Scientist: The target is a bacterial DUF3224 domain-containing protein, or possibly one domain of it.

Its sequence: MAAPASEPPPPSTPTTAAVTQDRTARGVFELRLTAQPPQAGEAPAQPARTLIHKQFRGDLDASSAGQMLSFRSATPGSAGYVAMERVEGRLAGRSGSFALMHLGEMTRGAPRLSVRVVPDSGTGELSGLSGDMTIEARDGQHVYVFTYRLPGE

The starting minibinder, 63 residues long: QFPNFTFNFSGMSPEDFQEFLQEFLKRFREENRDDDDDDDDDEREAEAFAELLILAYEFSPMI

Predicted structure:
Amino acid sequence: MAAPASEPPPPSTPTTAAVTQDRTARGVFELRLTAQPPQAGEAPAQPARTLIHKQFRGDLDASSAGQMLSFRSATPGSAGYVAMERVEGRLAGRSGSFALMHLGEMTRGAPRLSVRVVPDSGTGELSGLSGDMTIEARDGQHVYVFTYRLPGE
Amino acid sequence: QFPNFTFNFSGMSPEDFQEFLQEFLKRFREENRDDDDDDDDDEREAEAFAELLILAYEFSPMI
Repeated sequence: MAAPASEPPPPSTPTTAAVTQDRTARGVFELRLTAQPPQAGEAPAQPARTLIHKQFRGDLDASSAGQMLSFRSATPGSAGYVAMERVEGRLAGRSGSFALMHLGEMTRGAPRLSVRVVPDSGTGELSGLSGDMTIEARDGQHVYVFTYRLPGE
Repeated sequence: QFPNFTFNFSGMSPEDFQEFLQEFLKRFREENRDDDDDDDDDEREAEAFAELLILAYEFSPMI
């Protein structure tokens, strides 16, 4: 049998403070993009640089500021971006700040996105925060789902 | 240097974006029209700005 009928008793109680459980924060955000065109005479228009500002609402009640670099290839619908943004406010009532890093891809129209907490970027009540975020556009709104972890939770 | 321009593309259809882009570039060219002798530099800047805006629009749903 691949699984025994019972398991042995656990060893002496381990410290449960080392167990970190996933939490979910949900909501929407407003996005504002600020163009940063190259100066006159600069050779490549790409990578393009764009400033990002967000107002998160919902379980994450915060604002953010960041920057994006992006590049479009010669193939229609194919492009990539990277971004960094600093988020400041409240996450499920906990005050602090953290940073998110983005890697986004479009391959002939098909999107792929990774958004993750920059390691050890949490401050205040968010110290030790880790996690990842999904983002979808729905009915003209950005909808996020932030899966996160805090130490001893 | 050019002023920063802030955009919100949420819910904007491709057709509405094309109209926005054309109007934006028309105004951009008009505002920069007599700044110097080199109109080719102004057109290259407008084209670079258009590429930036297209990228921002295309990625807007996932940023």

What is the site like?

Colleague: It is mostly beta strands. The binder's strand pairs with the target's at L33 and A35, while its second helix and C-terminus lie against target residues including R72, Y81 and M106. All structures and binding effects here are a prediction model's presumably reasonable guesses, not measurements.

Scientist: What happens with F5→Y, G11→R and M62→F in the binder?

Colleague: Predicted affinity falls sharply, so the start remains the working design. Y5 keeps the backbone bond to target A35, and R11 gains a salt bridge to target E30. But F62, ending the second helix, loses methionine's packing on target Y81 and G104. A rigid ring may fit there less well than a flexible chain.

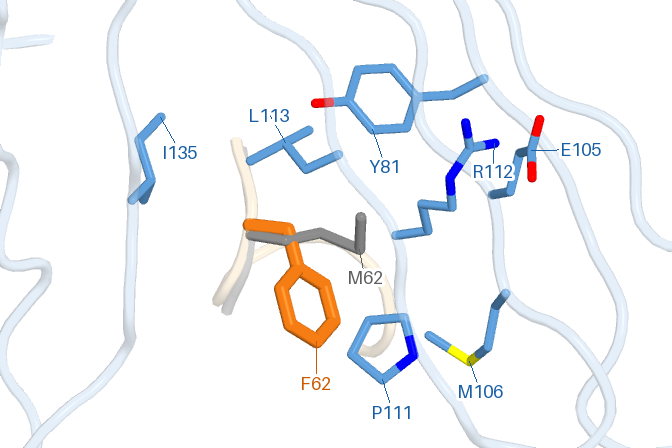
M62→F near target Y81, P111 and L113, with the old side chain gray, the new one orange and target residues blue. Only one of the repeated predictions is pictured each time, with dashes for its possible hydrogen bonds; only those that persist from model to model count as bonds in the text.

Scientist: And N4→P, N8→E and F9→A, in and around the strand?

Colleague: That variant ranks better and becomes the working design. P4 gives up a hydrogen bond to target Q36, but E8 forms a salt bridge with target R32, and A9 and S10 bond to the target backbone at L31 and F29. Longer strand pairing plausibly helps, though no single replacement can take the credit.

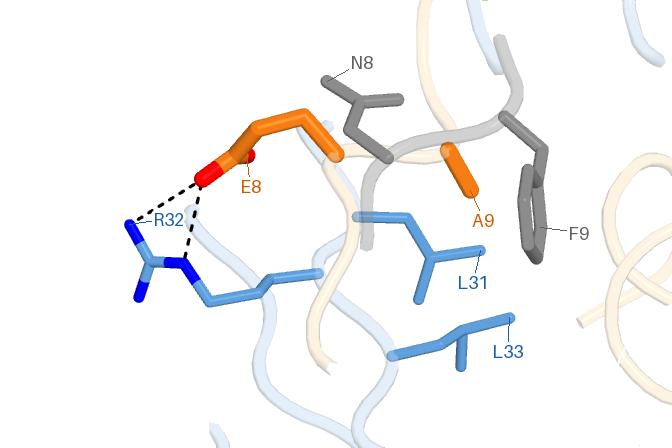
F9→A and N8→E beside target L31, R32 and L33.

Scientist: What about G11→F, E58→Q and F59→W?

Colleague: By the model, it is far less likely to bind. Position 11 loses its backbone bond to target G140, and Q58 loses the salt bridge to target R72. W59 reaches target M68, G104 and E105 but leaves S70. The loop may need glycine's flexibility, though any of the three could be responsible.

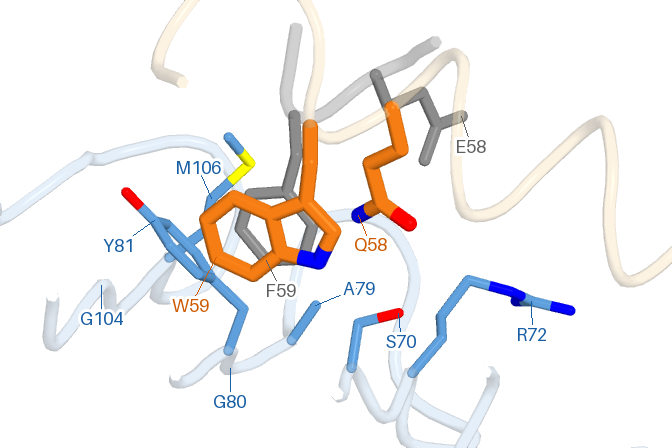
F59→W and E58→Q with target S70, R72, Y81 and M106.

Scientist: E58→D alone, in the second helix?

Colleague: It is predicted to be neutral and is not kept. The shorter acid loses the salt bridge to target R72, which suggests that bridge is dispensable.

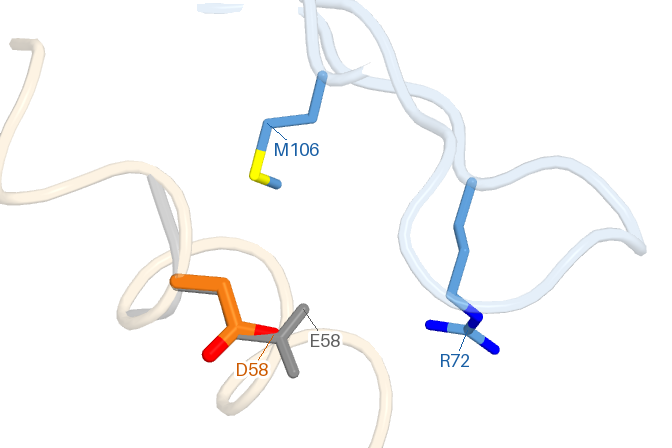
E58→D with target R72 and M106.

Scientist: How does L55→W fare, a turn earlier?

Colleague: It ranks worse. Leucine rests against target S70, F71 and R72, whereas tryptophan keeps only R72, perhaps being too bulky to settle against that strand.

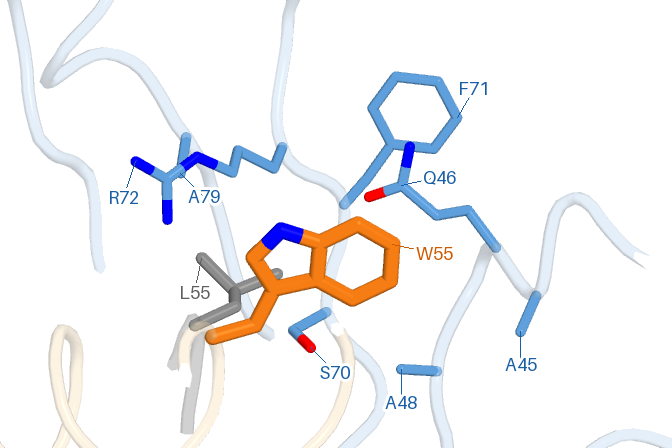
L55→W beside target S70, F71 and R72.

Scientist: And E8→Q with I63→E, at the C-terminus?

Colleague: The pair is predicted to be strongly deleterious. The model cannot place this binder reliably, so its new contacts are unknown. E8 pairs with target R32 in the working design, and I63 sits among target L31, L33, I52, M68 and Y81. A charge in that hydrophobic pocket is probably costly, though its effect is not isolated.

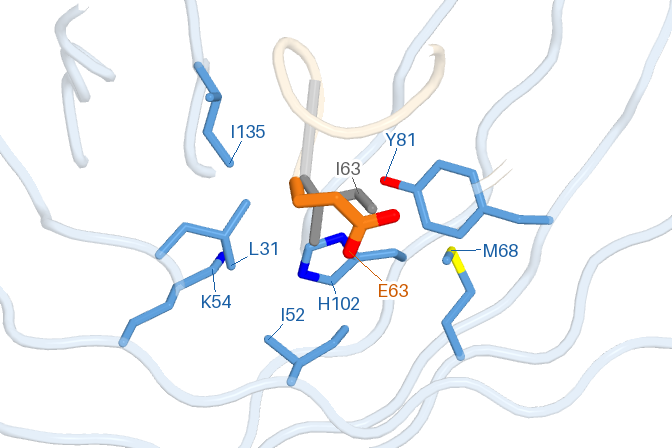
I63→E among target L31, I52, M68 and Y81.

Scientist: What do F49→M and M62→F do in the second helix?

Colleague: Predicted affinity falls steeply. M49 trades target Q36 and P37 for A35. F62 keeps target P111 but loses G104, L113 and the hydrogen bond to Y81, while binder I63 loses target L31 and L33. Both variants carrying F62 fare badly, which casts suspicion on it, although neither isolates it.

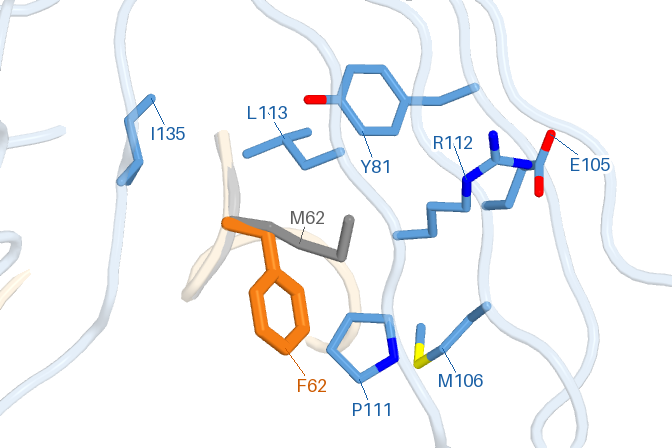
M62→F with target Y81, M106, P111 and L113.

Scientist: F2→Y, near the N-terminus?

Colleague: It ranks worse. Tyrosine lies against target P37, which phenylalanine only grazes, so the contacts don't explain the result.

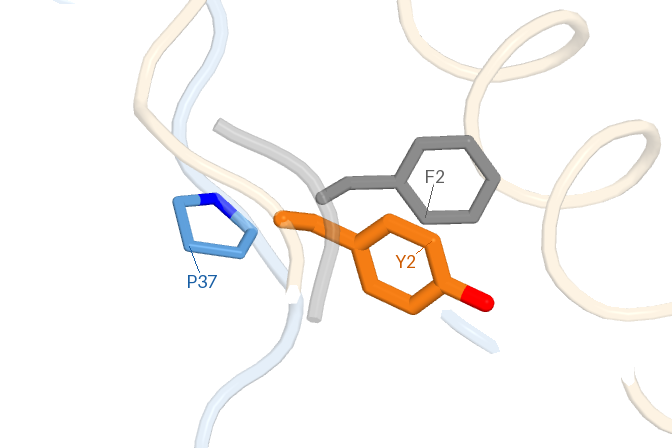
F2→Y beside target P37.

Scientist: What of F7→I with I63→T?

Colleague: The model makes this variant less likely to bind. I7 keeps the backbone bond to target L33 but stops packing there. T63 retains target I52 and Y81 while losing L31, L33 and M68. Both smaller side chains seem to leave hydrophobic surface uncovered.

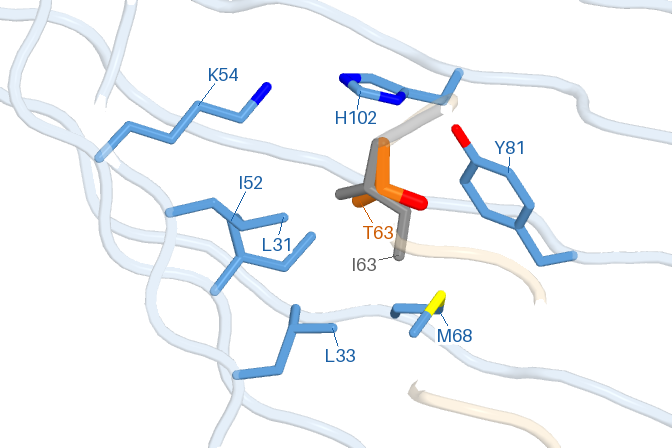
I63→T among target L31, L33, I52, M68 and Y81.

Scientist: And F2→L with L52→D?

Colleague: Predicted affinity rises, and this becomes the working design. L2 and P4 now both rest on target P37. In the helix, D52 keeps target A48 but loses P38 and A45, while binder F49 gains target A35 and the E51 backbone bonds to target R72. A better-seated N-terminus or helix could explain it.

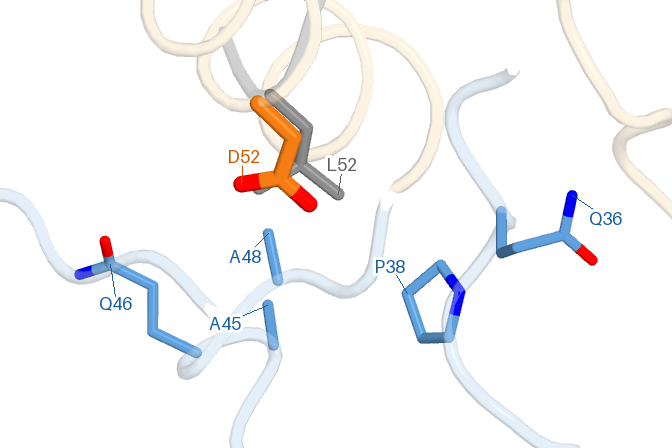
L52→D near target P38, A45 and A48.

Scientist: S10→D, in the loop after the strand?

Colleague: It ranks about the same and is not adopted. Aspartate preserves serine's hydrogen bonds to target L31 and H142 but drops the one to F29. A salt bridge regained between binder E8 and target R32 may compensate.

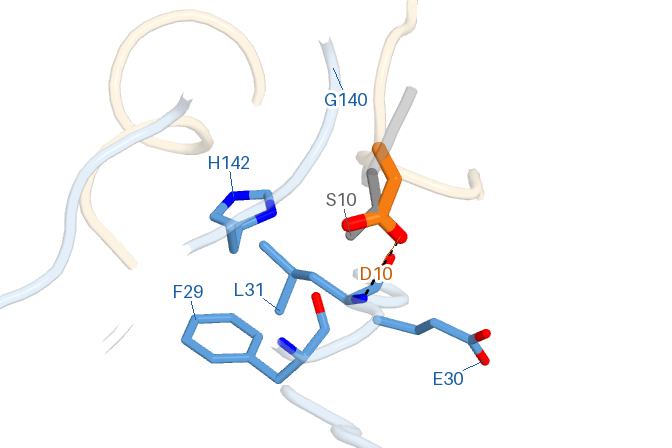
S10→D with target F29, E30, L31 and H142.

Scientist: How about A9→P and I63→L?

Colleague: Together they are predicted to be neutral, so the working design stands. Proline has no amide hydrogen and loses the backbone bond to target L31, and binder S10 loses its bonds to the target backbone. Yet P9 still touches target L31 and L33, and L63 holds L33, M68 and Y81 despite losing L31 and I52. That packing apparently suffices.

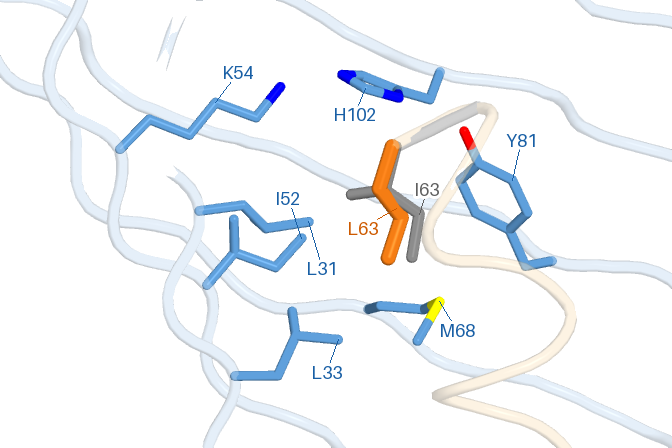
I63→L among target L31, L33, I52, M68 and Y81.

Scientist: L53→I, in the second helix?

Colleague: It is predicted to be beneficial and joins the working design. Leucine sits against target A35, whereas isoleucine hardly reaches it, so the contacts offer no clear reason.

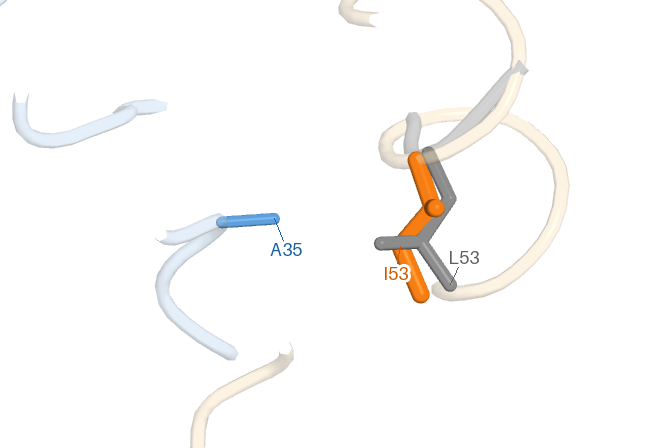
L53→I beside target A35.

Scientist: And E51→R with I53→E?

Colleague: That ranks far worse. Position 51 only brushes target R72 either way, E53 now meets target A35, and binder F49 loses target Q36. R51 might repel the target's arginine, or the acid might sit poorly against nonpolar alanine.

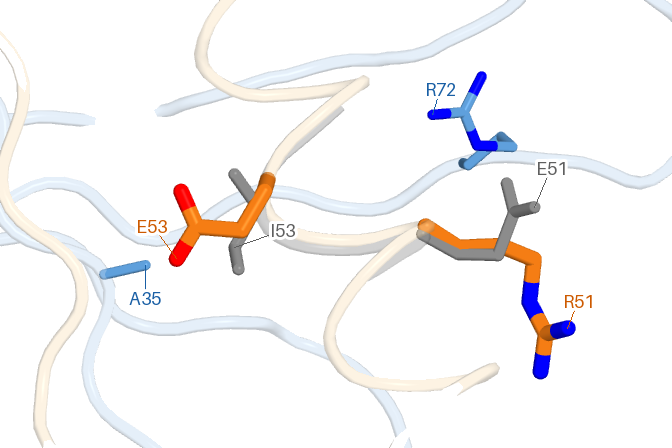
E51→R and I53→E with target A35 and R72.

Scientist: What if S10→D, E58→D and I63→L are combined?

Colleague: Predicted affinity holds about level, and none is carried forward. D10 loses target F29, L63 loses target L31 and I52, and binder M62 loses its hydrogen bond to target Y81. Here D58 keeps the bridge to target R72. Each position stays polar or nonpolar as before, which may explain the tolerance.

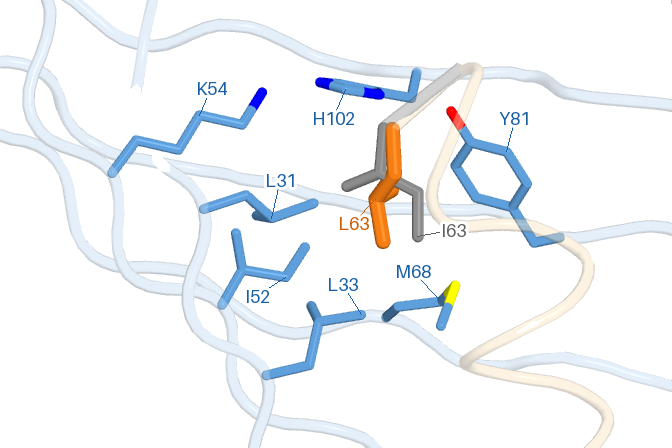
I63→L with target L33, K54, M68 and Y81.

Scientist: E19→R, D36→K and I63→L?

Colleague: By the model, it is about as likely to bind, leaving the working design unchanged. Positions 19, in the first helix, and 36, in a loop, make no lasting target contact with either charge. L63 here reproduces all of isoleucine's contacts.

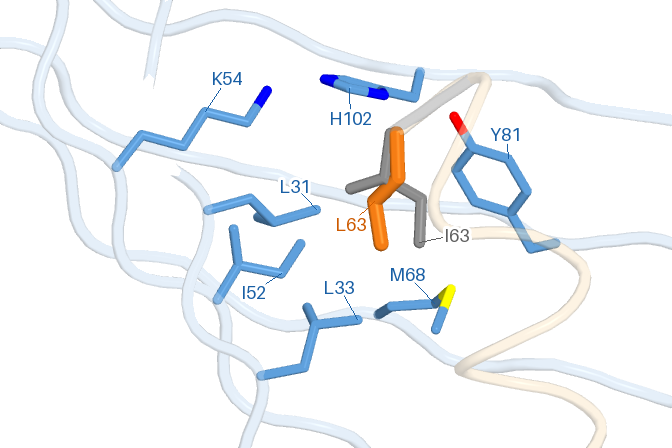
I63→L beside target L31, I52, M68 and Y81.

Scientist: And S10→D, E15→A and D35→I?

Colleague: This ranks about the same and is not kept. D10 again bonds to target L31 and H142 but not F29, and binder A9 loses its packing on target L33. Binder positions 15 and 35 stay out of the interface, so they probably matter little.

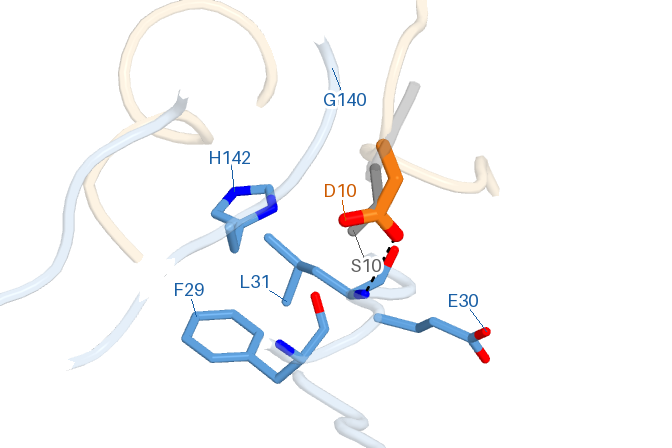
S10→D near target F29, L31 and H142.

Scientist: Which design is best overall?

Colleague: The one carrying F2→L, N4→P, N8→E, F9→A, L52→D and L53→I. It ranks far better than the start, with a confidently predicted interface.

Its sequence: QLPPFTFEASGMSPEDFQEFLQEFLKRFREENRDDDDDDDDDEREAEAFAEDIILAYEFSPMI

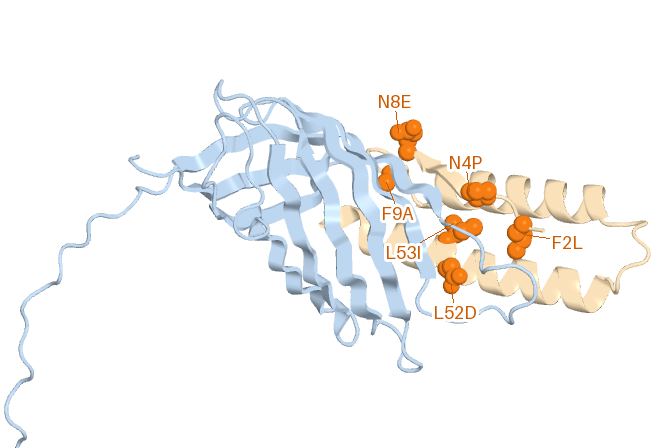
The final complex, with the target pale blue, the binder pale orange and side chains that differ from the start as orange spheres.

Scientist: So what does this target want from a binder?

Colleague: The predictions favor backbone pairing from binder F5, F7 and A9 to target A35, L33 and L31. Around that, the best design has nonpolar L2 and P4 on target P37, acidic E8 by target R32, and G11 bonded to target G140. Position 10 can hydrogen bond as serine or aspartate.

At the binder's other end, they favor fitted hydrophobic side chains: L55 against target S70 to R72, F59 and M62 around target Y81, and isoleucine or leucine at 63 in the pocket by target M68. Isoleucine is preferred to leucine at binder position 53, and either acid serves at 58.

They disfavor tryptophan at 55 and tyrosine at 2. Judging only from combined replacements, they also argue against larger rings at 11, 59 or 62, a polar or charged residue at 63, and arginine at 51 together with glutamate at 53.